Single changes to a nanobody modelled against the monooxygenase HmoA

The starting design is a nanobody that sits mainly against a helical stretch of its target, the heme-degrading monooxygenase HmoA from Actinomycetes, with its CDR3 reaching over to neighbouring strands. All structures and binding effects described here are computed predictions, not measurements.

Target sequence: MSARIVFLIRVPAERTDDFLTAYEKIRYEVAGGVPGHLKDQVCQSATDPEQWLITSEWANLDAFLAWEAGEEHRELVKPMRECITEARSLRFHIRQETSSPS

Starting design: QVKLEESGGGSVQAGGSLRLSCAASGHTFSIRAMGWFRQVPGKEREGVARIISSSGVAWYADSVRDRFTISQDNAKNTVYLQMNSLKLEDTAIYYCTLELWSEGGRWRFKEVWGQGTQVTVSS

Predicted structure:
Amino acid sequence: MSARIVFLIRVPAERTDDFLTAYEKIRYEVAGGVPGHLKDQVCQSATDPEQWLITSEWANLDAFLAWEAGEEHRELVKPMRECITEARSLRFHIRQETSSPS
Amino acid sequence: QVKLEESGGGSVQAGGSLRLSCAASGHTFSIRAMGWFRQVPGKEREGVARIISSSGVAWYADSVRDRFTISQDNAKNTVYLQMNSLKLEDTAIYYCTLELWSEGGRWRFKEVWGQGTQVTVSS
């Protein structure tokens, strides 16, 4: 069962460039080689520029949990976490999914 | 402040076993993960094992996989490392690590390190 991870975070306005720079490395390392990773998005709130959301989709929750536990993940995310002042991580099973036809 | 107390190190002959323990104590904190690093003098620290507190999912370095087992007791904020089939190359200072989500009621991502405990494997 596919999984969705939601990482709800706050980044001070003065740290925005550092945060995006740190995430740039994370996104390509993950997309390039982590089993079960399907996609991710970094979203900034339309009304609060310090509120951010990183969301990712995985083939199953176990794939994410294995990646999360790994030493490579621990090292890779450190620069990003230094930019963050609040965080909440939420994990979901995707029960239904709808895509607009092209 | 959160403090770590390590125990269980010592000397053992190759093929033997040791069990390390590490307990976290302090006021108001929440744990993301606990784990173990090791360092041979003159070399960089290397990760040995790590366990995510909420899921219980563990990671192991390739060099220790199938010989070492990490486990946790969340009620005691304690992590254990069972080291079996020890080899000469396992000789190192072993450091407990703690990753926090919060400390003192505030969101504060932070790594805390133990003082280290010597493990010596002899032939």
């Amino acid at each position: 069962m596919s999984a969705r991870i939601v990482f709800l975070i706050r980044v001070p306005a003065e740290r925005t460039d550092d945060f995006l720079t740190a995430y740039e490395k994370i996104r390509y390392e993950v997309a390039g080689g982590v089993p079960g990773h399907l996609k991710d998005q970094v979203c900034q709130s339309a009304t609060d520029p310090e509120q951010w959301l990183i969301t990712s989709e995985w083939a199953n929750l176990d794939a994410f949990l294995a990646w999360e536990a790994g030493e490579e993940h621990r090292e890779l995310v450190k620069p990003m976490r230094e930019c963050i002042t609040e965080a909440r991580s939420l994990r979901f099973h995707i029960r239904q999914e709808t895509s607009s036809p092209s | 402040q959160v403090k770590l107390e390590e125990s269980g190190g010592g000397s053992v002959q190759a093929g033997g076993s040791l069990r390390l323990s590490c307990a976290a104590s302090g006021h108001t904190f929440s744990i993301r993960a606990m784990g173990w690093f090791r360092q041979v003098p003159g070399k960089e620290r290397e990760g040995v094992a790590r366990i995510i507190s909420s899921s219980g999912v563990a990671w192991y370095a390739d060099s220790v996989r199938d010989r070492f087992t990490i486990s946790q007791d969340n009620a005691k904020n304690t992590v254990y490392l069972q080291m079996n089939s020890l080899k000469l190359e396992d000789t190192a200072i072993y450091y407990c690590t703690l990753e926090l989500w919060s400390e003192g009621g505030r969101w504060r991502f932070k790594e805390v390190w133990g003082q280290g405990t010597q493990v010596t494997v002899s032939s």

Residues are numbered sequentially along each chain, not by an antibody scheme. In CDR1, R32 forms a salt bridge with target E68 and lies against target R81. In CDR2, R50 hydrogen bonds to the backbone of target E68, A69 and G70, while I52, V57 and W59 cover the surface from target L65 to E71. Framework F37 rests on target E71 and R74. In CDR3, E99 pairs with target R74 and E111 with target R74 and K78, while W101 lies on target F7, W107 on target E86 and A87, and F109 on target R81. Each mutant is made from, and compared with, the best design so far, called the incumbent.

The predicted effect of I52H is to weaken binding greatly. In the incumbent, this CDR2 isoleucine packs against target E68 and A69, and with histidine the nanobody has no reliable placement. A small alanine and the carbon stem of a glutamate probably suit a compact aliphatic partner better than a flat, polar ring.

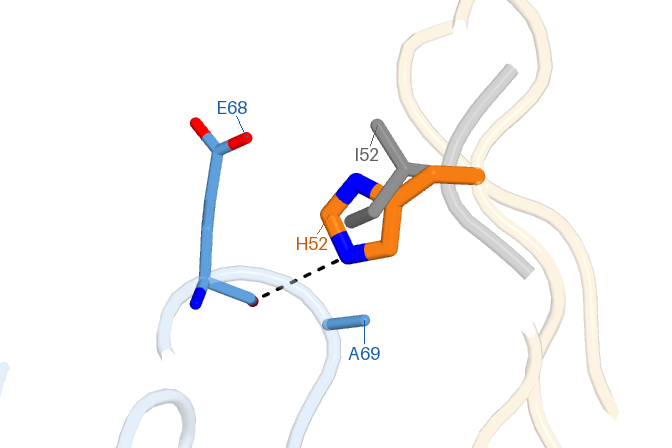
I52H is shown beside target E68 and A69, with the old side chain gray, the new one orange and target residues blue. The close-ups each come from a single predicted structure, whose polar contacts are dashed; a bond that most other predictions lack is treated as absent in the text.

The sequence containing S55F is predicted to bind the target far more loosely. The CDR2 serine only grazes target L65, and the phenylalanine mutant yields no convincing complex. Although a leucine might seem an inviting neighbour for an aromatic ring, this part of the loop may have little room for one.

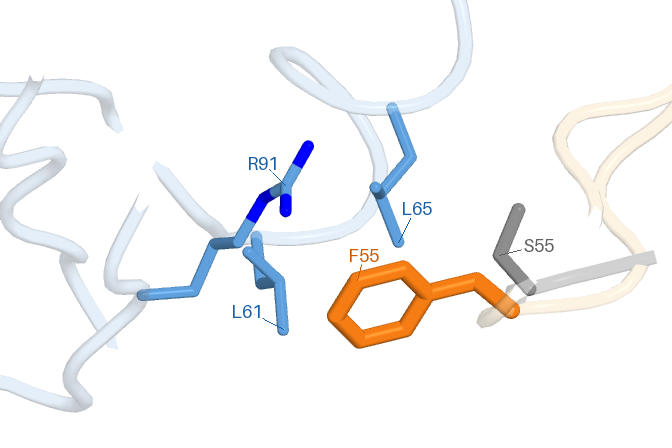
S55F is shown with target L61, L65 and R91.

R50K, when placed in the incumbent, shifts predicted binding sharply for the worse. The arginine hydrogen bonds to the backbone of target E68, A69 and G70, where a helix gives way to a loop, and packs on target R74 despite their like charges. The lysine mutant cannot be positioned with confidence. Lysine keeps the charge, so the likely loss is the broad guanidinium group, which can reach several backbone carbonyls at once.

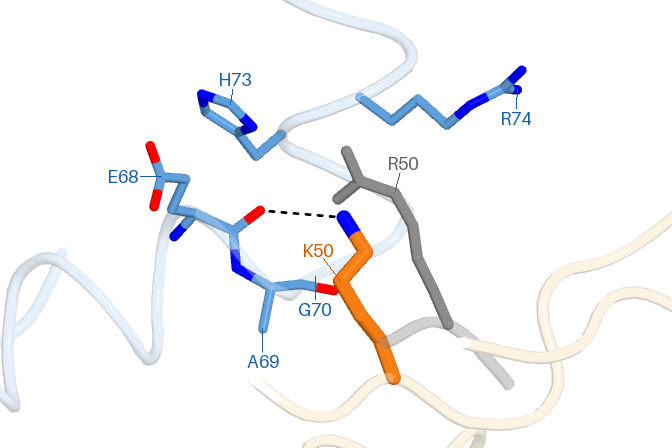
R50K is shown with target E68, A69, G70, H73 and R74.

What E99T does to modelled binding is weaken it severely. This CDR3 glutamate lies along target R74 and forms a salt bridge with it, whereas the threonine mutant has no dependable pose. Threonine is short and neutral, and presumably cannot engage this basic patch. The starting design remains the incumbent.

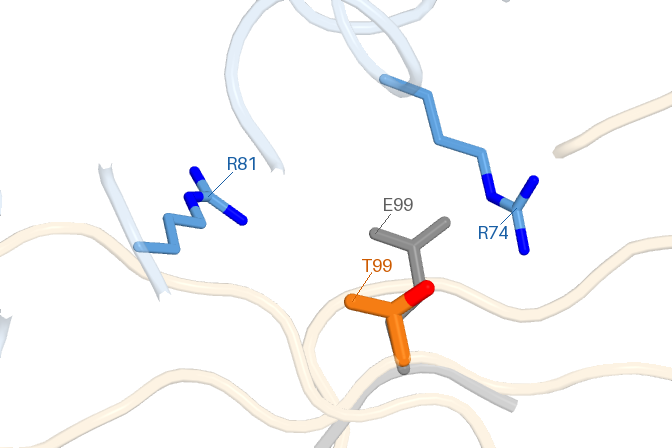
E99T is shown with target R74 and R81, the mutant laid onto the earlier design's pose.

The sequence containing R32Y is predicted to bind more tightly. Arginine at this CDR1 position gains a salt bridge to target E68 at the price of sitting near the positive target R81. Tyrosine packs on both residues and hydrogen bonds to E68. Removing the repulsion while keeping the packing appears to outweigh the lost salt bridge. R32Y is carried forward in the new incumbent.

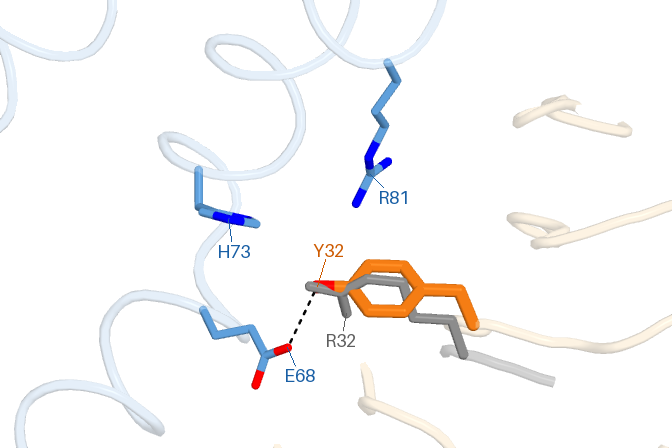
R32Y is shown with target E68, H73 and R81.

F109Y leaves predicted binding about where it was. In the incumbent, the CDR3 phenylalanine rests on target R81 and I84. Tyrosine keeps the contact with R81 but not with I84, and its hydroxyl finds no evident partner. The change is not kept.

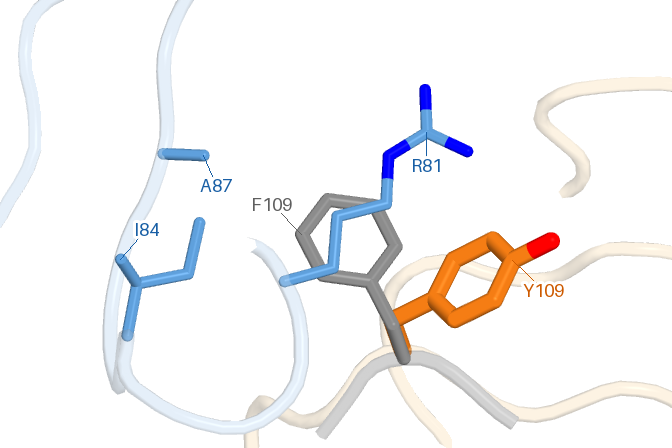
F109Y is shown with target R81, I84 and A87.

Y32F makes little difference to computed binding. Phenylalanine gives up the hydrogen bond to target E68 but still packs on target E68 and R81. This suggests that the earlier gain at binder position 32 comes from a neutral ring replacing a positive charge, with the hydroxyl adding little. The incumbent keeps Y32.

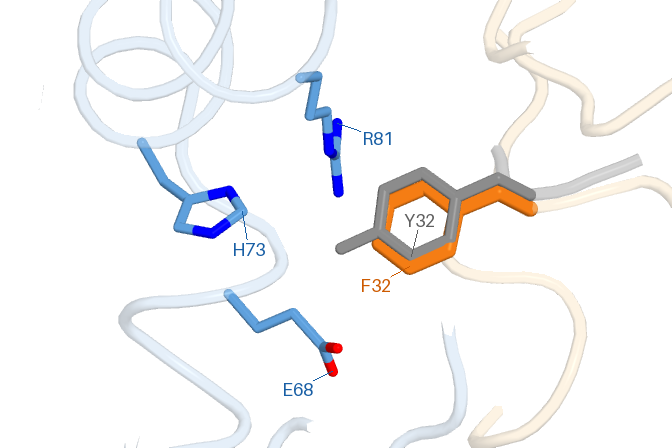
Y32F is shown with target E68, H73 and R81.

The sequence containing F109E is expected to bind with roughly unchanged tightness. The ring's packing on target R81 and I84 disappears, and the glutamate makes no lasting contact, even with that arginine. Instead the interface rearranges. The backbone of binder L100 hydrogen bonds to target R81, binder K110 meets target E82, and binder R50 is no longer close to the like charge of R81. Meanwhile binder Y32 loses its packing on R81 and binder W107 leaves target E86. These gains and losses may cancel, and F109 stays.

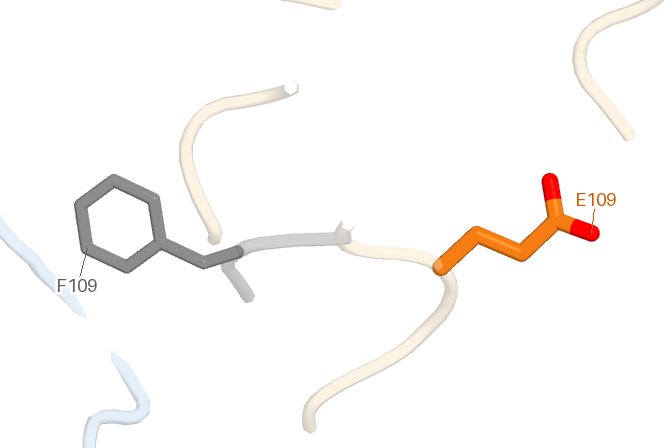
F109E is shown with the old binder laid onto the new pose, and no target residue is close enough to be drawn.

E99D, introduced into the incumbent, shifts predicted binding unfavorably. Here the glutamate packs on target R74 and forms salt bridges with both target R74 and R81. Aspartate, one carbon shorter, retains only the bridge to R74, and binder R50 also loses its hydrogen bonds to the backbone of target E68 and G70. Reach therefore seems to matter as well as charge, and its loss may unsettle the neighbouring contacts.

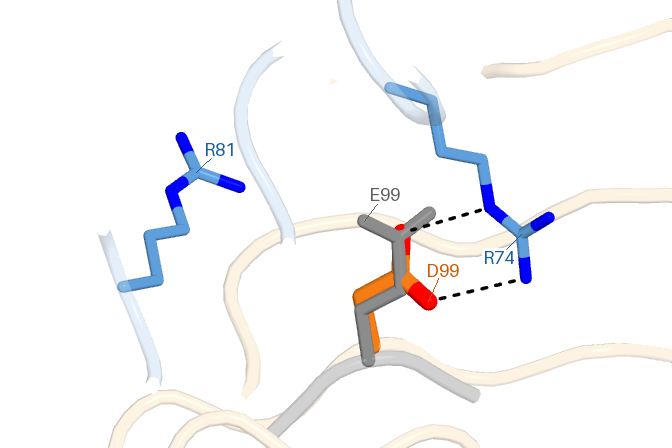
E99D is shown with target R74 and R81.

The modelled effect of V57P is to weaken binding. Valine and proline both pack on target L65, so the contacts do not explain the decline. Proline restricts the backbone and lacks an amide hydrogen, which could disturb the shape of CDR2.

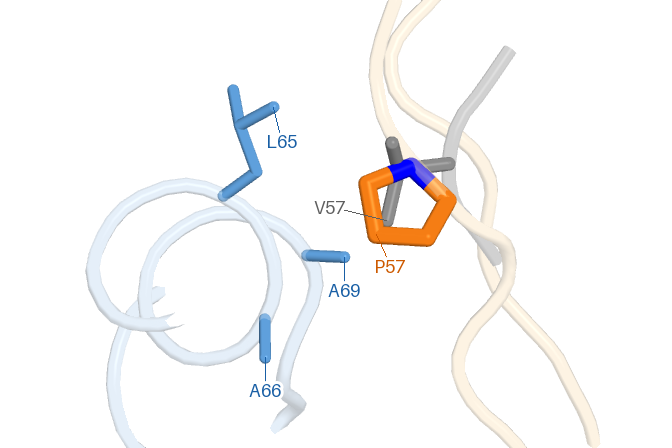
V57P is shown with target L65, A66 and A69.

The sequence containing S55L is predicted to bind more loosely. Where serine just brushes target L65, leucine packs on it and on target R91. Elsewhere, binder W101 picks up target I84 and binder W107 loses target T85. The added contact brings no benefit, and together with the phenylalanine result this suggests that bulk at binder position 55 interferes with the fit.

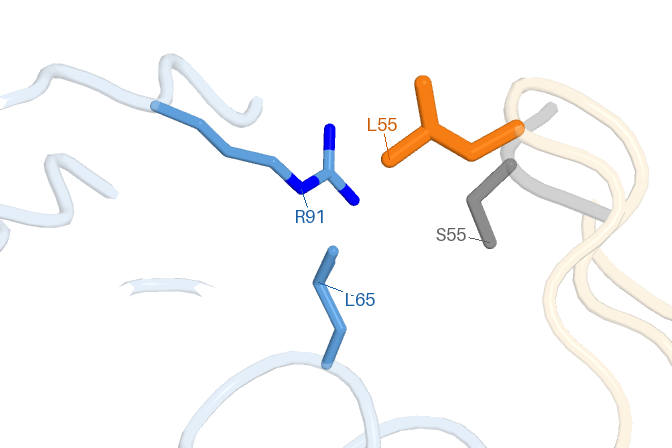
S55L is shown with target L65 and R91.

W59P moves predicted binding strongly in the unfavorable direction. The CDR2 tryptophan spreads over target A69, G70 and E71, and without it no trustworthy pose emerges. Glycine has no side chain, so a broad ring can lie close to the target backbone there. Proline cannot cover that surface and may also distort the binder's own backbone, and this mutant does not separate the two effects.

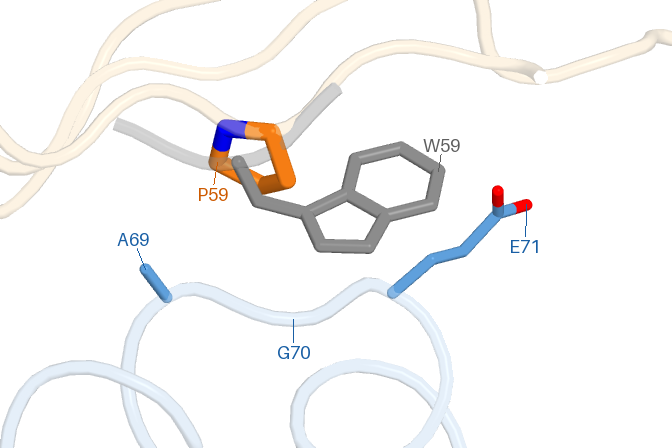
W59P is shown with target A69, G70 and E71.

What W101L does to predicted binding is leave it essentially as it is. The CDR3 tryptophan packs on target F7, while leucine keeps no consistent contact, and binder E111 comes near the like charge of target E75. The aromatic contact with F7 appears to contribute little. The incumbent still carries R32Y alone.

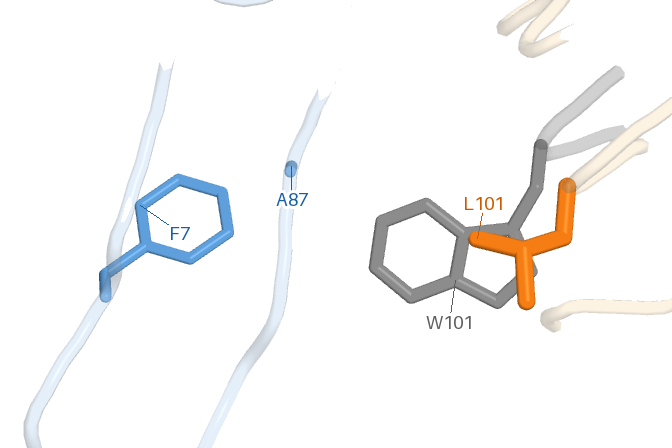
W101L is shown with target F7 and A87.

The sequence containing W107S is predicted to bind the target more tightly. Tryptophan at this CDR3 position lies across the strand residues T85, E86 and A87 of the target. Serine only skims target I84, T85 and E86, and binder W101 now packs on target I84. Removing a bulky ring from a largely polar stretch may let the loop settle better, although the W101 contact with I84 also appears with S55L and is no guarantee of a gain. W107S joins R32Y in the incumbent.

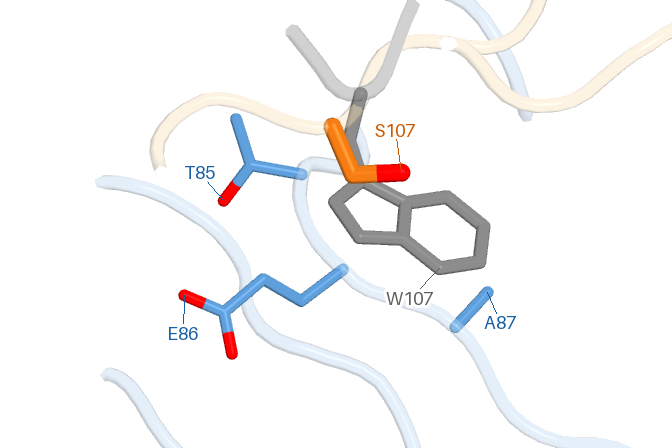
W107S is shown with target T85, E86 and A87.

F109I, placed in this incumbent, shifts computed binding for the worse. Isoleucine packs on target R81 as phenylalanine does, but binder E99 loses its salt bridge to R81 and binder W101 its contact with target I84. Binder R50 is also no longer near R81, a relief that evidently does not compensate. Since glutamate is tolerated here in the previous incumbent, a ring is not clearly required, and the cost more likely lies in the disturbed neighbouring contacts.

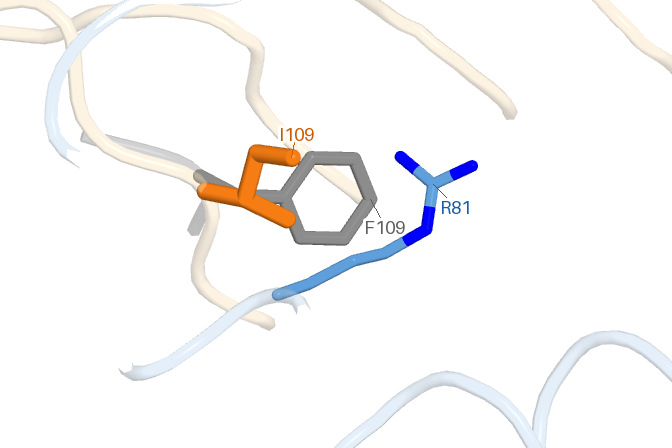
F109I is shown with target R81.

The predicted effect of E99T, now made alongside R32Y and W107S, is again a large weakening. In this incumbent the glutamate packs on target R74 and forms its salt bridge with target R81. Threonine once more leaves the complex without a credible pose, so the need for a long acidic side chain seems to persist even as its charged partner varies.

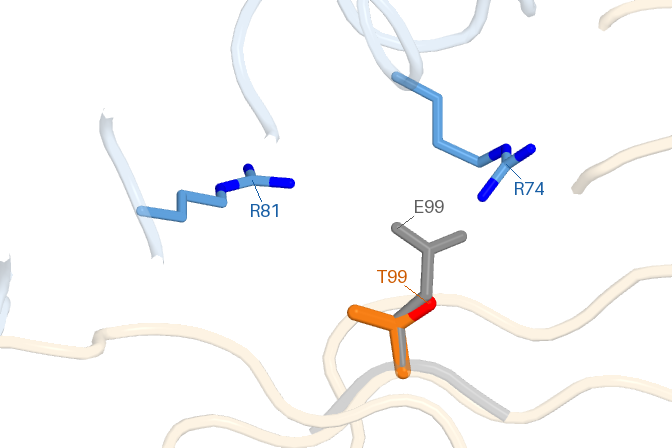
E99T is shown with target R74 and R81, the mutant laid onto the earlier design's pose.

The sequence combining S55L with the incumbent's changes is expected to bind more loosely. Leucine again replaces a glancing contact at target L65 with packing on target L65 and R91, this time with no shifts elsewhere. The contacts do not account for the loss, but the repeat points to a penalty that does not depend on binder W107.

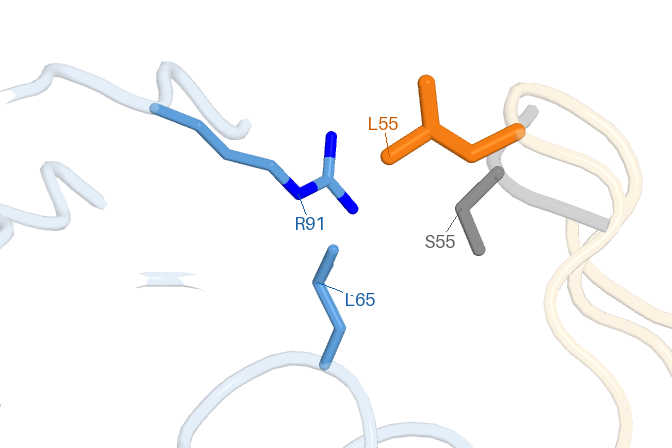
S55L is shown with target L65 and R91.

I52Y shifts predicted binding heavily for the worse. The isoleucine still packs on target E68 and A69 in the incumbent, and the tyrosine mutant gives no reliable arrangement. With histidine and tyrosine behaving alike, the space against this helix appears ill suited to rings bearing polar groups.

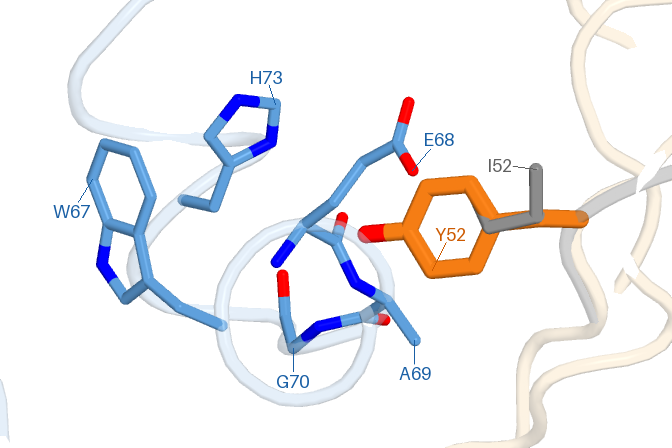
I52Y is shown with target W67, E68, A69, G70 and H73, the mutant laid onto the earlier design's pose.

The best design overall carries R32Y and W107S. It is predicted to bind far better than the starting design, with moderate confidence in the modelled interface.

Final design: QVKLEESGGGSVQAGGSLRLSCAASGHTFSIYAMGWFRQVPGKEREGVARIISSSGVAWYADSVRDRFTISQDNAKNTVYLQMNSLKLEDTAIYYCTLELWSEGGRSRFKEVWGQGTQVTVSS

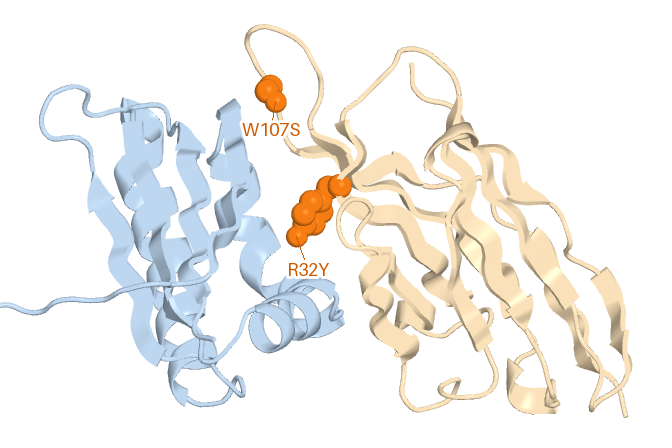
The final complex is shown with the target pale blue, the binder pale orange and the side chains that differ from the start as orange spheres.

The predictions favor a binder anchored on the target's surface from L65 to R81. Around target E68 to E71, they call for arginine at binder position 50 to hydrogen bond to the backbone, a compact aliphatic residue at 52 and a broad tryptophan at 59. Against target R74 and R81, they favor the full length and charge of glutamate at binder position 99, and between target E68 and R81 a neutral aromatic at 32, either tyrosine or phenylalanine. Binder F37 on target R74 and the salt bridges from binder E111 to target R74 and K78 persist, but their importance is untested.

Toward the edges, the predictions prefer small serines at binder positions 55 and 107, and tolerate leucine at 101 and, in the presence of W107, tyrosine or glutamate at 109. They disfavor polar rings at 52, bulk at 55, proline at 57 or 59, isoleucine at 109 and a positive charge at 32. Lysine at 50 and aspartate at 99 are also best avoided, since in these models keeping the charge does not make up for losing the shape and reach of the side chain.